# Nanobody replacements against an organic solvent tolerance-like domain

The starting design is a 121-residue nanobody set against an organic solvent tolerance-like N-terminal domain-containing protein from Acidihalobacter aeolianus. All structures and binding effects described here are computed, not measured.

Target sequence: MQQNSLTIVGERLTVVAPPNAPVERLSMEGTPARFSDVTPKGRKVDGHAAHMRYLPASQQVHLDGAAELTEGANTFSSAHIVYDTKTGVVTAGTPGTRVEATLVPGKQTAPATGKPAP

Starting nanobody: QVQLQESGGGLVQAGGSLRLSCAASGRTDGIFAMGWFRQAPGKEREFVAAILLRISPSNYADSVKGRFTISRDNAKNTVYLQMNSLKPEDTAVYYCAAVDSRNSKNEYHYWGQGTQVTVSS

Backbone model:
């Protein structure tokens, strides 16, 4: 069970925990709400958005509303960003929305168009 | 496979305190939450408290709020239940349980054998 603590801060926290069942989600709202974590590879991750949801079963943080995320030197902006707390994988955008990214040369290899690669 | 081992149960006078421990071993890398349940004779097992392993907060049954505190030591793969201001109605077998992200259902998948807590008046 050695795991780093994920931090989410904001103005209003809602916890959804049915009786006799595990916590389903934590929701945080703020202007903006902020989160931080350290990936399994040790890279610092920071993000902010109007609304955040932590989903323990999927081990994901969802950022909604002018979402921004910084992972190391890389930054991502989108209406919606998903951060996988187990793998450190960042997924940005939804179908039909625009994603902006700033990538630092030599730190990662990103597809130029990014369409068909699984 | 995850094994859970409870300890710290016993007999205590009303108003007293006990601390239960639950150590997890085996393939614990998918465990994201742990909790405590209790079962008195002739009653259904009921929720007591739970903690997420990556983030605060913890949650509690109304009957124990303000008296019980759940905590974790991730380096030791252990969660604790500090029980203060104990009442005879807290008498039960206390079970540790864990939730595994590798299962598709959001439910407690692993259970310990239980530890008896008896509170005398």
């Amino acid at each position: 069970m050695q795991q780093n603590s994920l931090t989410i801060v904001g103005e209003r926290l809602t916890v959804v925990a049915p009786p006799n069942a595990p916590v389903e989600r934590l929701s945080m709202e703020g202007t903006p709400a902020r989160f931080s974590d350290v990936t399994p590879k040790g890279r610092k991750v920071d993000g902010h958005a109007a609304h955040m949801r932590y989903l323990p079963a999927s081990q994901q943080v969802h950022l909604d509303g002018a979402a921004e995320l910084t992972e190391g030197a890389n930054t991502f902006s989108s209406a919606h960003i998903v951060y996988d707390t187990k793998t450190g994988v960042v997924t940005a955008g939804t179908p039909g929305t625009r994603v902006e990214a700033t990538l630092v040369p030599g730190k990662q290899t990103a597809p130029a168009t990014g369409k068909p690669a699984p | 496979q995850v094994q859970l081992q409870e300890s710290g149960g016993g007999l205590v006078q009303a108003g007293g305190s006990l601390r239960l421990s639950c150590a997890a071993s085996g393939r614990t890398d998918g465990i994201f939450a742990m909790g405590w349940f209790r079962q008195a004779p002739g009653k259904e097992r009921e929720f007591v408290a739970a903690i997420l392993l990556r983030i605060s907060p913890s949650n509690y049954a109304d009957s124990v709020k303000g008296r019980f505190t759940i905590s974790r030591d991730n380096a030791k793969n252990t969660v604790y239940l500090q029980m203060n201001s104990l009442k005879p109605e807290d008498t039960a077998v206390y079970y540790c349980a864990a939730v595994d992200s590798r299962n598709s259902k959001n439910e407690y998948h692993y259970w310990g054998q239980g530890t008896q807590v008896t509170v005398s008046s």

Numbering is sequential along each chain, rather than following an antibody scheme. The nanobody's CDR2 lies along the target's N-terminal segment, with binder L52, I55 and P57 against a hydrophobic patch that includes target L6, I8, V23, L26 and Y54. Binder R54 forms a salt bridge with target D37. In CDR1, binder F32 rests on the short helix at target P56 and A57, while CDR3 covers the loop at target A21 and P22.

Each candidate is built from and compared with the template, the best design so far. Replacements always refer to the binder.

## 1. D29A+Y108R

D29A+Y108R is predicted to bind far more weakly than the template. In CDR1, D29 only grazes target Q3 and K86, whereas Y108 in CDR3 lies against target A21 and P22. The candidate cannot be placed reliably. Trading an aromatic ring for a charge beside these nonpolar residues may be costly, but neither replacement is tested alone.

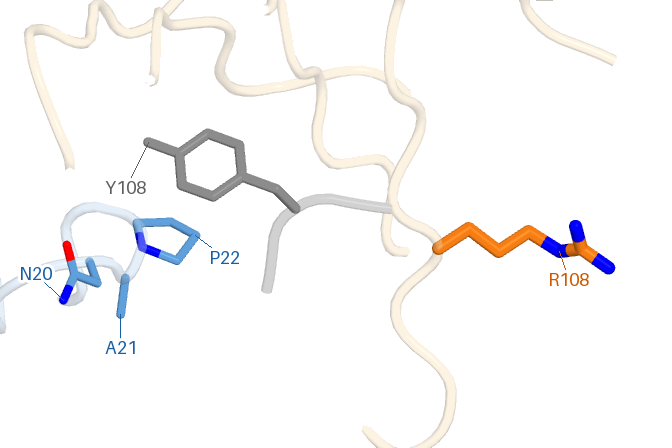
Y108R laid onto the template's pose near target N20, A21 and P22, with the old side chain gray, the new one orange and target residues blue. The close-ups each come from a single predicted structure, whose polar contacts are dashed; only those that persist from model to model count as bonds in the text.

## 2. F32Y+R54K

The computed affinity conferred by F32Y+R54K trails that of the template. Tyrosine adds a hydroxyl to the ring facing target P56 and A57. Lysine keeps the charge that pairs with target D37 but offers fewer hydrogen-bond donors than arginine, which also bonds to target T85. The binding geometry is uncertain, and this pair alone cannot show which replacement is responsible.

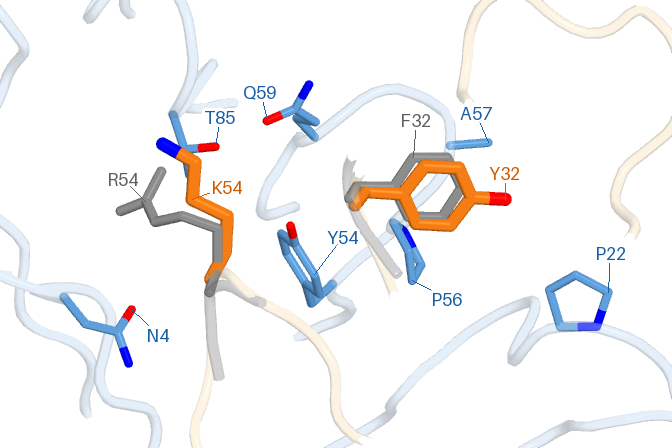
R54K and F32Y with target Y54, P56, A57 and T85.

## 3. R54K

Against the target, the R54K form is predicted to perform far worse than the template. No dependable binding mode emerges, so lysine alone is enough to disrupt the modelled complex. This particular template may rely on arginine's broad guanidinium group to engage target D37 and T85 together.

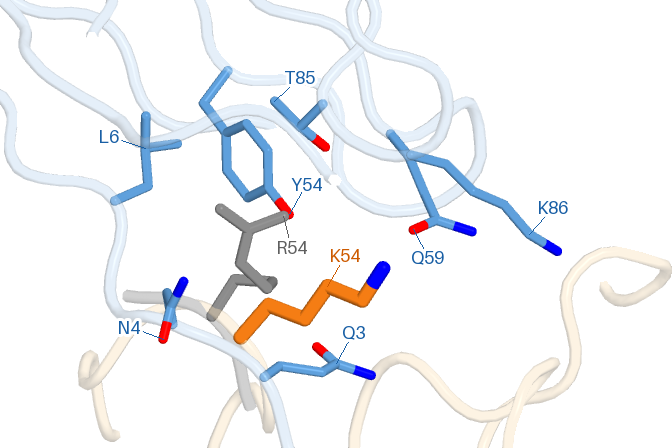
R54K laid onto the template's pose near target Q3, L6 and T85.

## 4. F32Y+P57I

The computed verdict on F32Y+P57I is greatly improved binding. Y32 keeps the contact with target P56 and A57, and I57 in CDR2 keeps that with target L26. Elsewhere, binder T28 gains a backbone hydrogen bond with target M1, and binder R54 gains bonds to the backbone of target S5 and V38 while losing its packing against target Q3.

Removing proline may let CDR2 settle more closely, although the credit cannot be divided between the replacements. Both are carried forward in the new template.

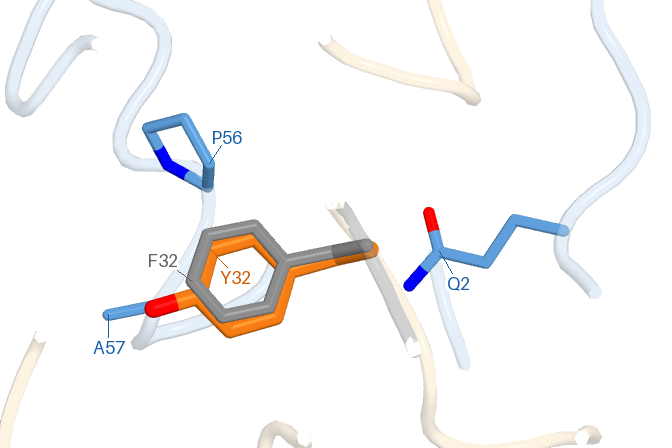
F32Y with target Q2, P56 and A57.

## 5. R54K

R54K versus the new template is predicted to be about equivalent. Lysine preserves the salt bridge with target D37 and the backbone pairing with target S5 and L6, though not the hydrogen bonds to target V38 and T85. The contrast with candidate 3 suggests that the updated interface is secure enough to tolerate another long cation. The template retains arginine.

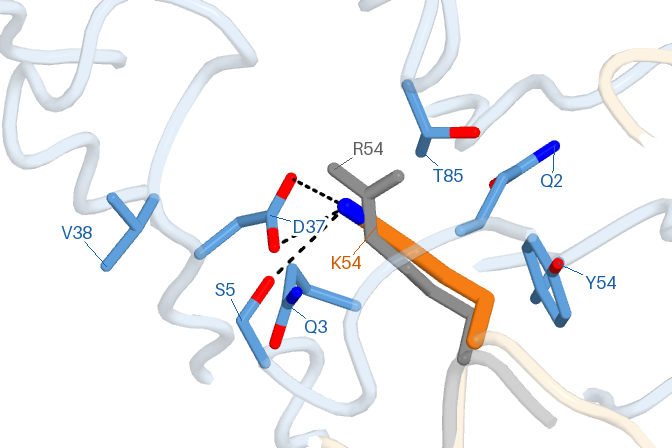
R54K with target S5, D37, V38 and T85.

## 6. I57L

The modelled affinity of I57L falls below that of the template. Isoleucine touches target L26, whereas leucine meets target V15 instead, and binder I55 also loses its contact with L26. The two side chains are similarly hydrophobic, so branching probably matters through how it positions CDR2 over L26.

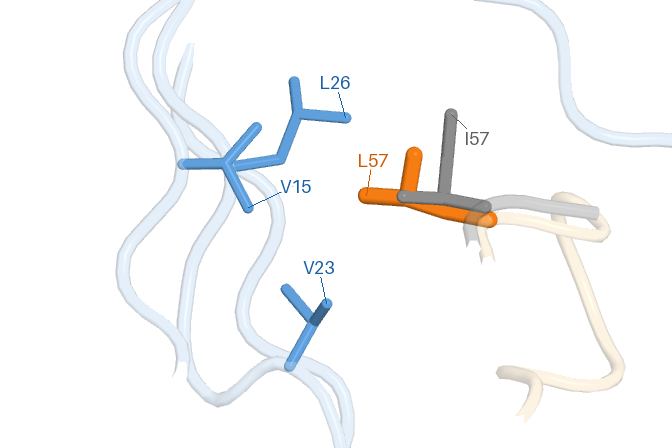
I57L with target V15, V23 and L26.

## 7. L52F+S56T

The L52F+S56T form is expected to perform far worse than the template. In CDR2, L52 fits among target V23, L26, Y54 and P56, and S56 hydrogen-bonds to target N4. Both replacements add bulk, and the model finds no convincing arrangement. Crowding is plausible at either position.

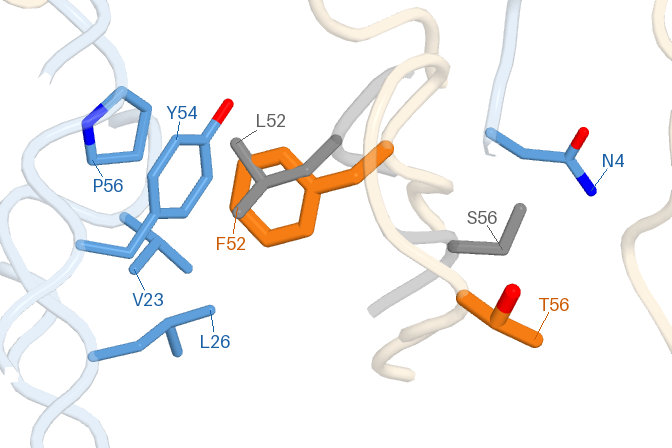
L52F and S56T with target N4, V23, L26, Y54 and P56.

## 8. S56H+Y108I

For S56H+Y108I, the prediction is sharply reduced binding. Histidine puts a ring in place of the small hydroxyl bonded to target N4, and isoleucine removes the flat surface covering target A21 and P22. The complex is left poorly defined. Each position has now featured in two unfavorable pairs, which suggests sensitivity without establishing it for either.

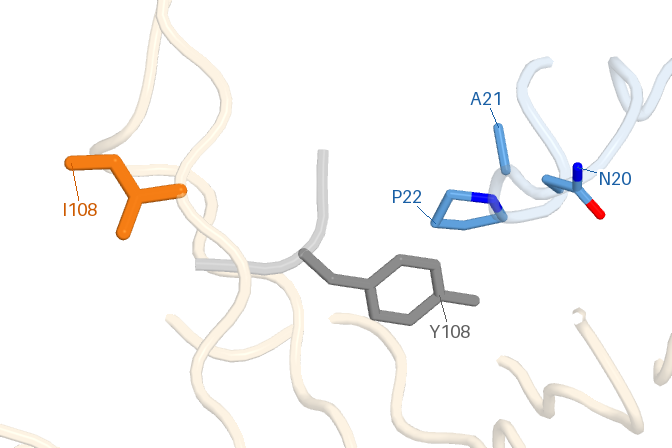
Y108I laid onto the template's pose near target N20, A21 and P22.

## 9. R54G

R54G is computed to be far weaker than the template. Glycine has no side chain to pair with target D37 or lie against target L6 and T85, and it makes the loop more flexible. No reliable placement results, suggesting that the potential for backbone pairing is insufficient by itself.

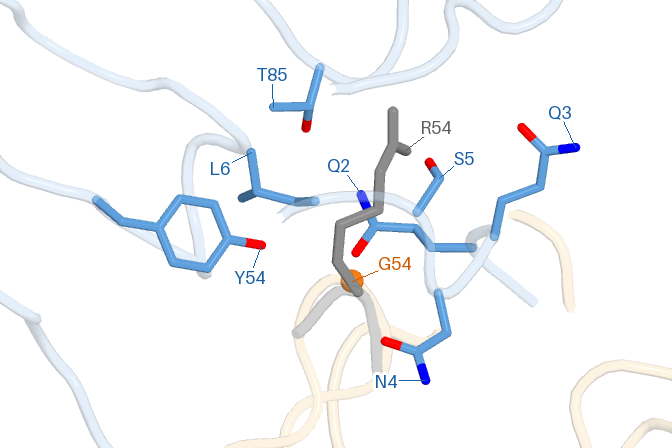
R54G with target S5, L6, Y54 and T85.

## 10. R54Y

The predicted affinity of R54Y trails the template's by a wide margin. Tyrosine hydrogen-bonds to target S5, D37 and T85, but the salt bridge and the backbone pairing with target S5 and L6 disappear. Binder T28, M34 and L53 also lose contacts with target M1. A neutral, rigid ring appears a poor substitute for a flexible cation, despite its hydrogen bonds.

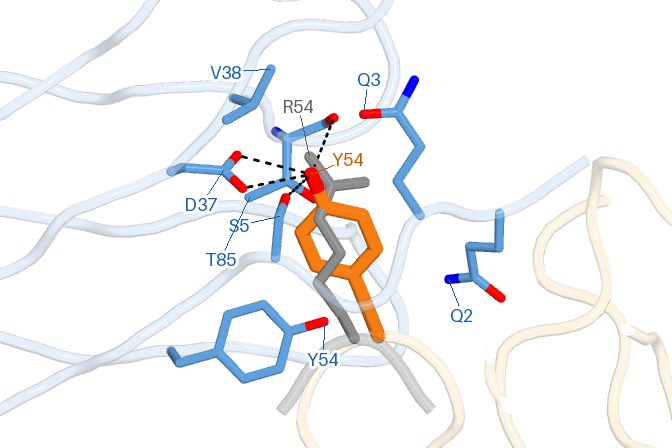
R54Y with target S5, D37, V38 and T85.

## 11. Y32K

The Y32K form performs far worse than the template in the prediction. It exchanges the ring resting on target P56 and A57 for a charged chain, and its position on the target becomes uncertain. Since phenylalanine and tyrosine both make this contact, the helix probably suits an aromatic partner.

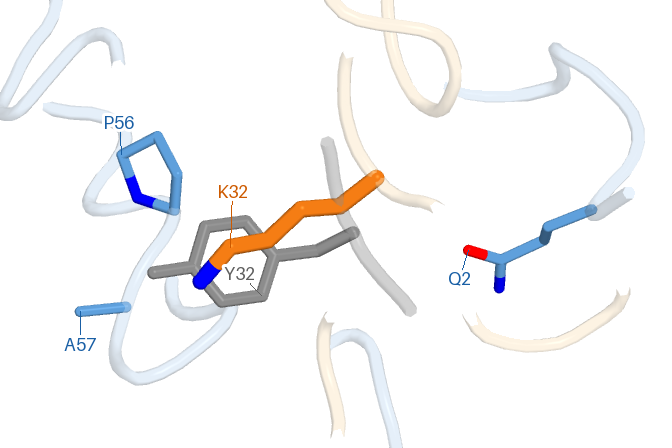
Y32K with target Q2, P56 and A57.

## 12. N106S

The modelled verdict on N106S is reduced binding. N106 in CDR3 lies against target P22 and hydrogen-bonds to its backbone, while serine only skims target P22 and A57. The bond from binder T28 to target M1 is lost, and binder R54 trades a bond to target V38 for one to Q3. Serine may be too small to fill this site.

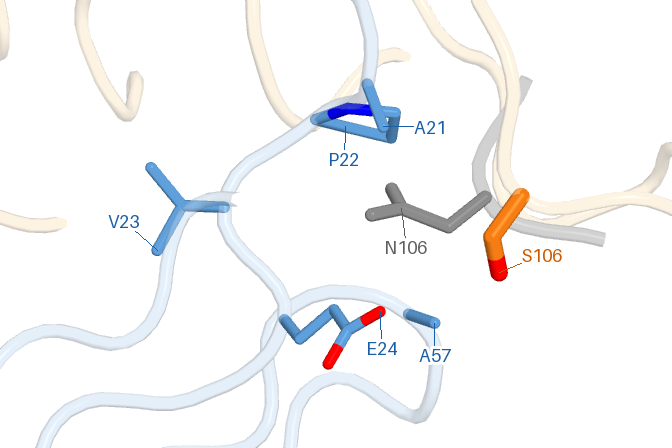
N106S with target A21, P22 and A57.

## 13. R54V

Compared with the template, R54V is predicted to be much weaker. Valine is short and uncharged, so it cannot reproduce arginine's salt bridge with target D37, and no trustworthy complex is obtained. Together with glycine and tyrosine, it points to a need for both reach and positive charge.

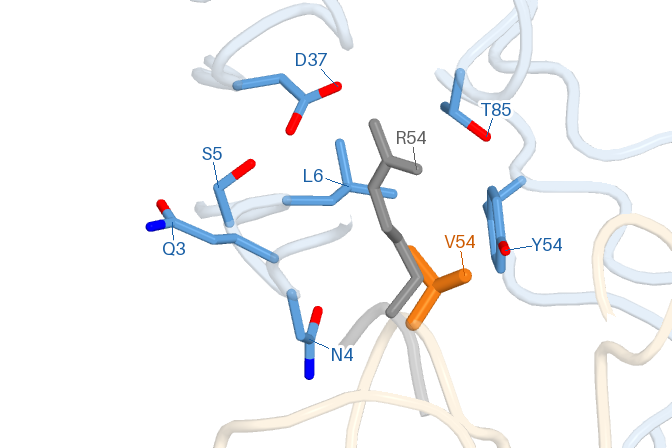
R54V with target S5, L6, D37 and T85.

## 14. L53R+S101G

The expected affinity of L53R+S101G lies far below that of the template. In CDR2, leucine's packing against target M1 gives way to a marginal arginine contact with target N4. In CDR3, glycine forfeits serine's hydrogen bond to target Q59. Binder T28 and M34 also disengage from target M1, although binder R54 gains a bond to target T85. Losses at either site could explain the result.

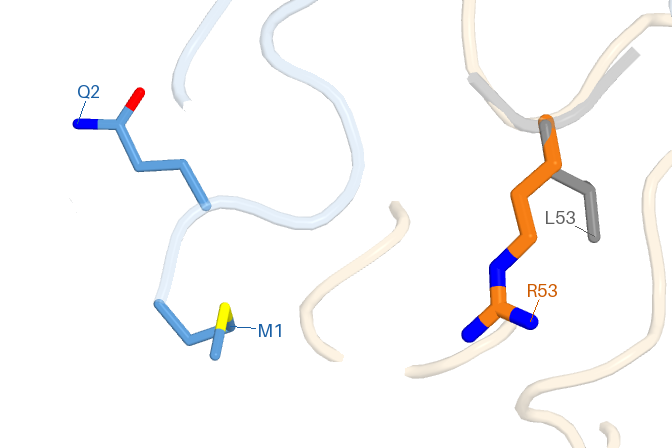
L53R with target M1 and Q2.

## 15. G30D

Against the target, the G30D form is predicted to outperform the template. Glycine in CDR1 hardly reaches target Q2, whereas aspartate forms a salt bridge with target K86. Binder framework residue R72 also gains contact with target N4. The benefit probably comes from adding a charge pair at a little-used position, and G30D joins the template.

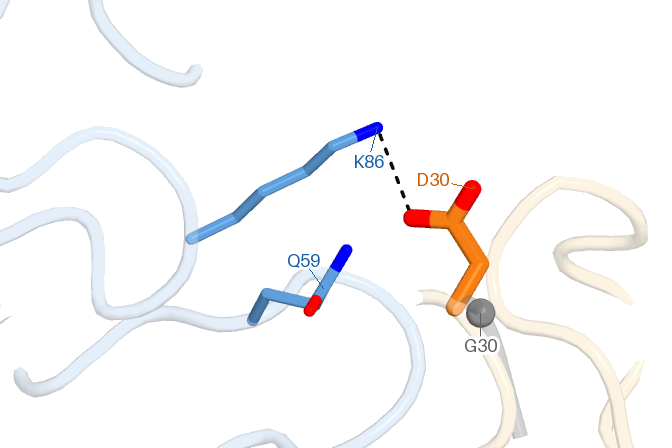
G30D with target Q59 and K86.

## 16. N106Q

The computed result for N106Q is weaker binding than the template's. Glutamine retains the amide but loses the hydrogen bond to the backbone of target P22, and only brushes target E24. With both a smaller and a longer side chain disfavored, this position seems sensitive to length.

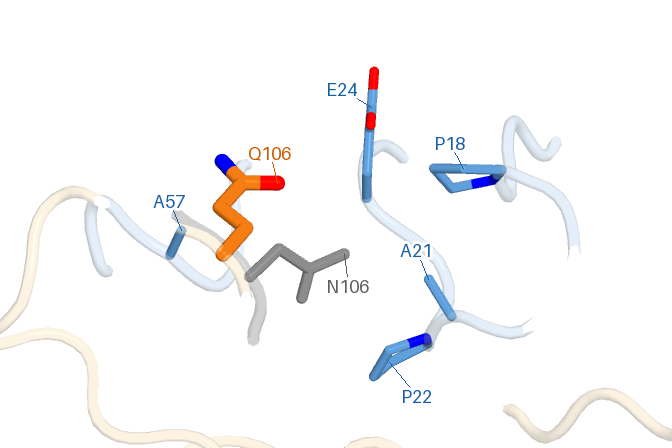
N106Q with target A21, P22 and E24.

## 17. A33E

A33E is predicted to bind more strongly than the template. Glutamate in CDR1 keeps alanine's contact with target P22 and adds a hydrogen bond to the backbone of target V23, where a carboxylate can accept from the amide NH.

Binder F37 and F47 gain contacts with target N20, and binder L52 with target L26. Binder A50 leaves target P22, and binder R54 loses its bond to target V38 and its packing against T85. The new backbone bond plausibly tips the balance, and A33E is carried forward.

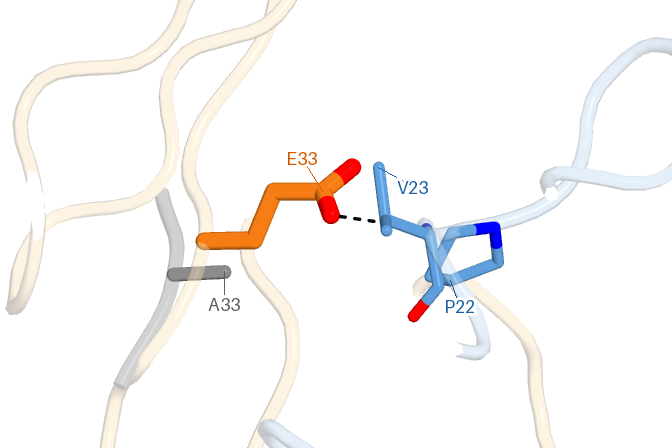
A33E with target P22 and V23.

## 18. I55Y

The modelled affinity conferred by I55Y falls far short of the template's. Isoleucine in CDR2 nestles among target L6, I8, L26 and Y54, and with tyrosine there is no well-defined complex. The larger ring and its hydroxyl probably fit this hydrophobic pocket poorly.

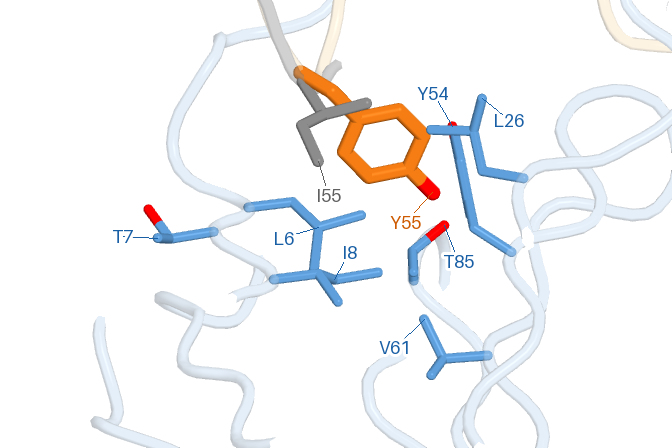
I55Y laid onto the template's pose near target L6, I8, L26 and Y54.

## 19. N106D

The N106D form is predicted to perform on a par with the template. Aspartate loses the hydrogen bond to target P22 and only lightly touches target A21 and P22, while binder F47 loses packing against target N20. These contacts do not explain the tolerance. Aspartate does match asparagine in size and shape, which may matter more than the bond. The template keeps N106.

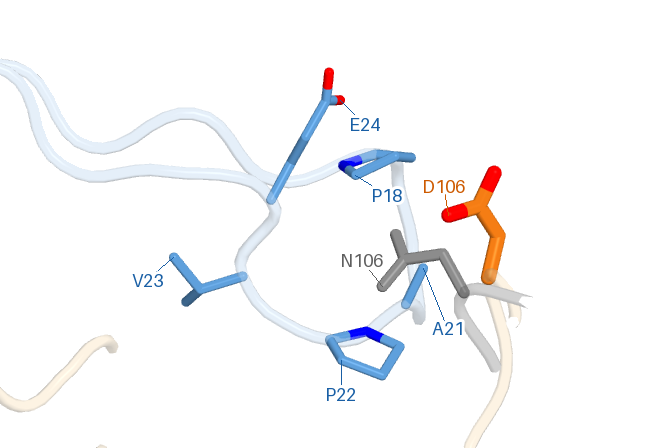
N106D with target A21, P22 and V23.

## The resulting design

Candidate 17 is the best overall, carrying G30D+F32Y+A33E+P57I. It is predicted to bind far better than the starting design, and its interface is modelled with confidence.

Final nanobody: QVQLQESGGGLVQAGGSLRLSCAASGRTDDIYEMGWFRQAPGKEREFVAAILLRISISNYADSVKGRFTISRDNAKNTVYLQMNSLKPEDTAVYYCAAVDSRNSKNEYHYWGQGTQVTVSS

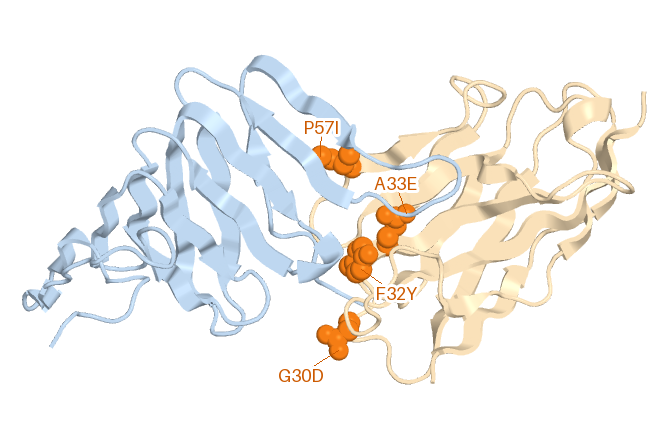
The final complex, with the target pale blue, the binder pale orange and side chains that differ from the start shown as orange spheres.

## What the predictions favor for this target

The predictions favor an interface centered on CDR2. Binder position 54 needs a long cation to meet target D37 while its backbone pairs with target S5 and L6. Arginine is the safer choice, since lysine is tolerated in only one of two backgrounds. Isoleucine suits binder positions 55 and 57 on the hydrophobic patch around target L26.

In CDR1, the preferred residues are an aromatic at 32 against target P56 and A57, aspartate at 30 opposite target K86, and glutamate at 33 reaching the backbone of target V23. In CDR3, position 106 accepts asparagine or aspartate beside target P22. Binder L52, L53, S56, S101 and Y108 also contact the target and seem worth keeping, although they are changed only in paired replacements.

The computed results argue against neutral residues at binder position 54, tyrosine at 55, leucine at 57, lysine at 32, and a shorter or longer side chain at 106. Even conservative replacements need checking in the background where they will be used.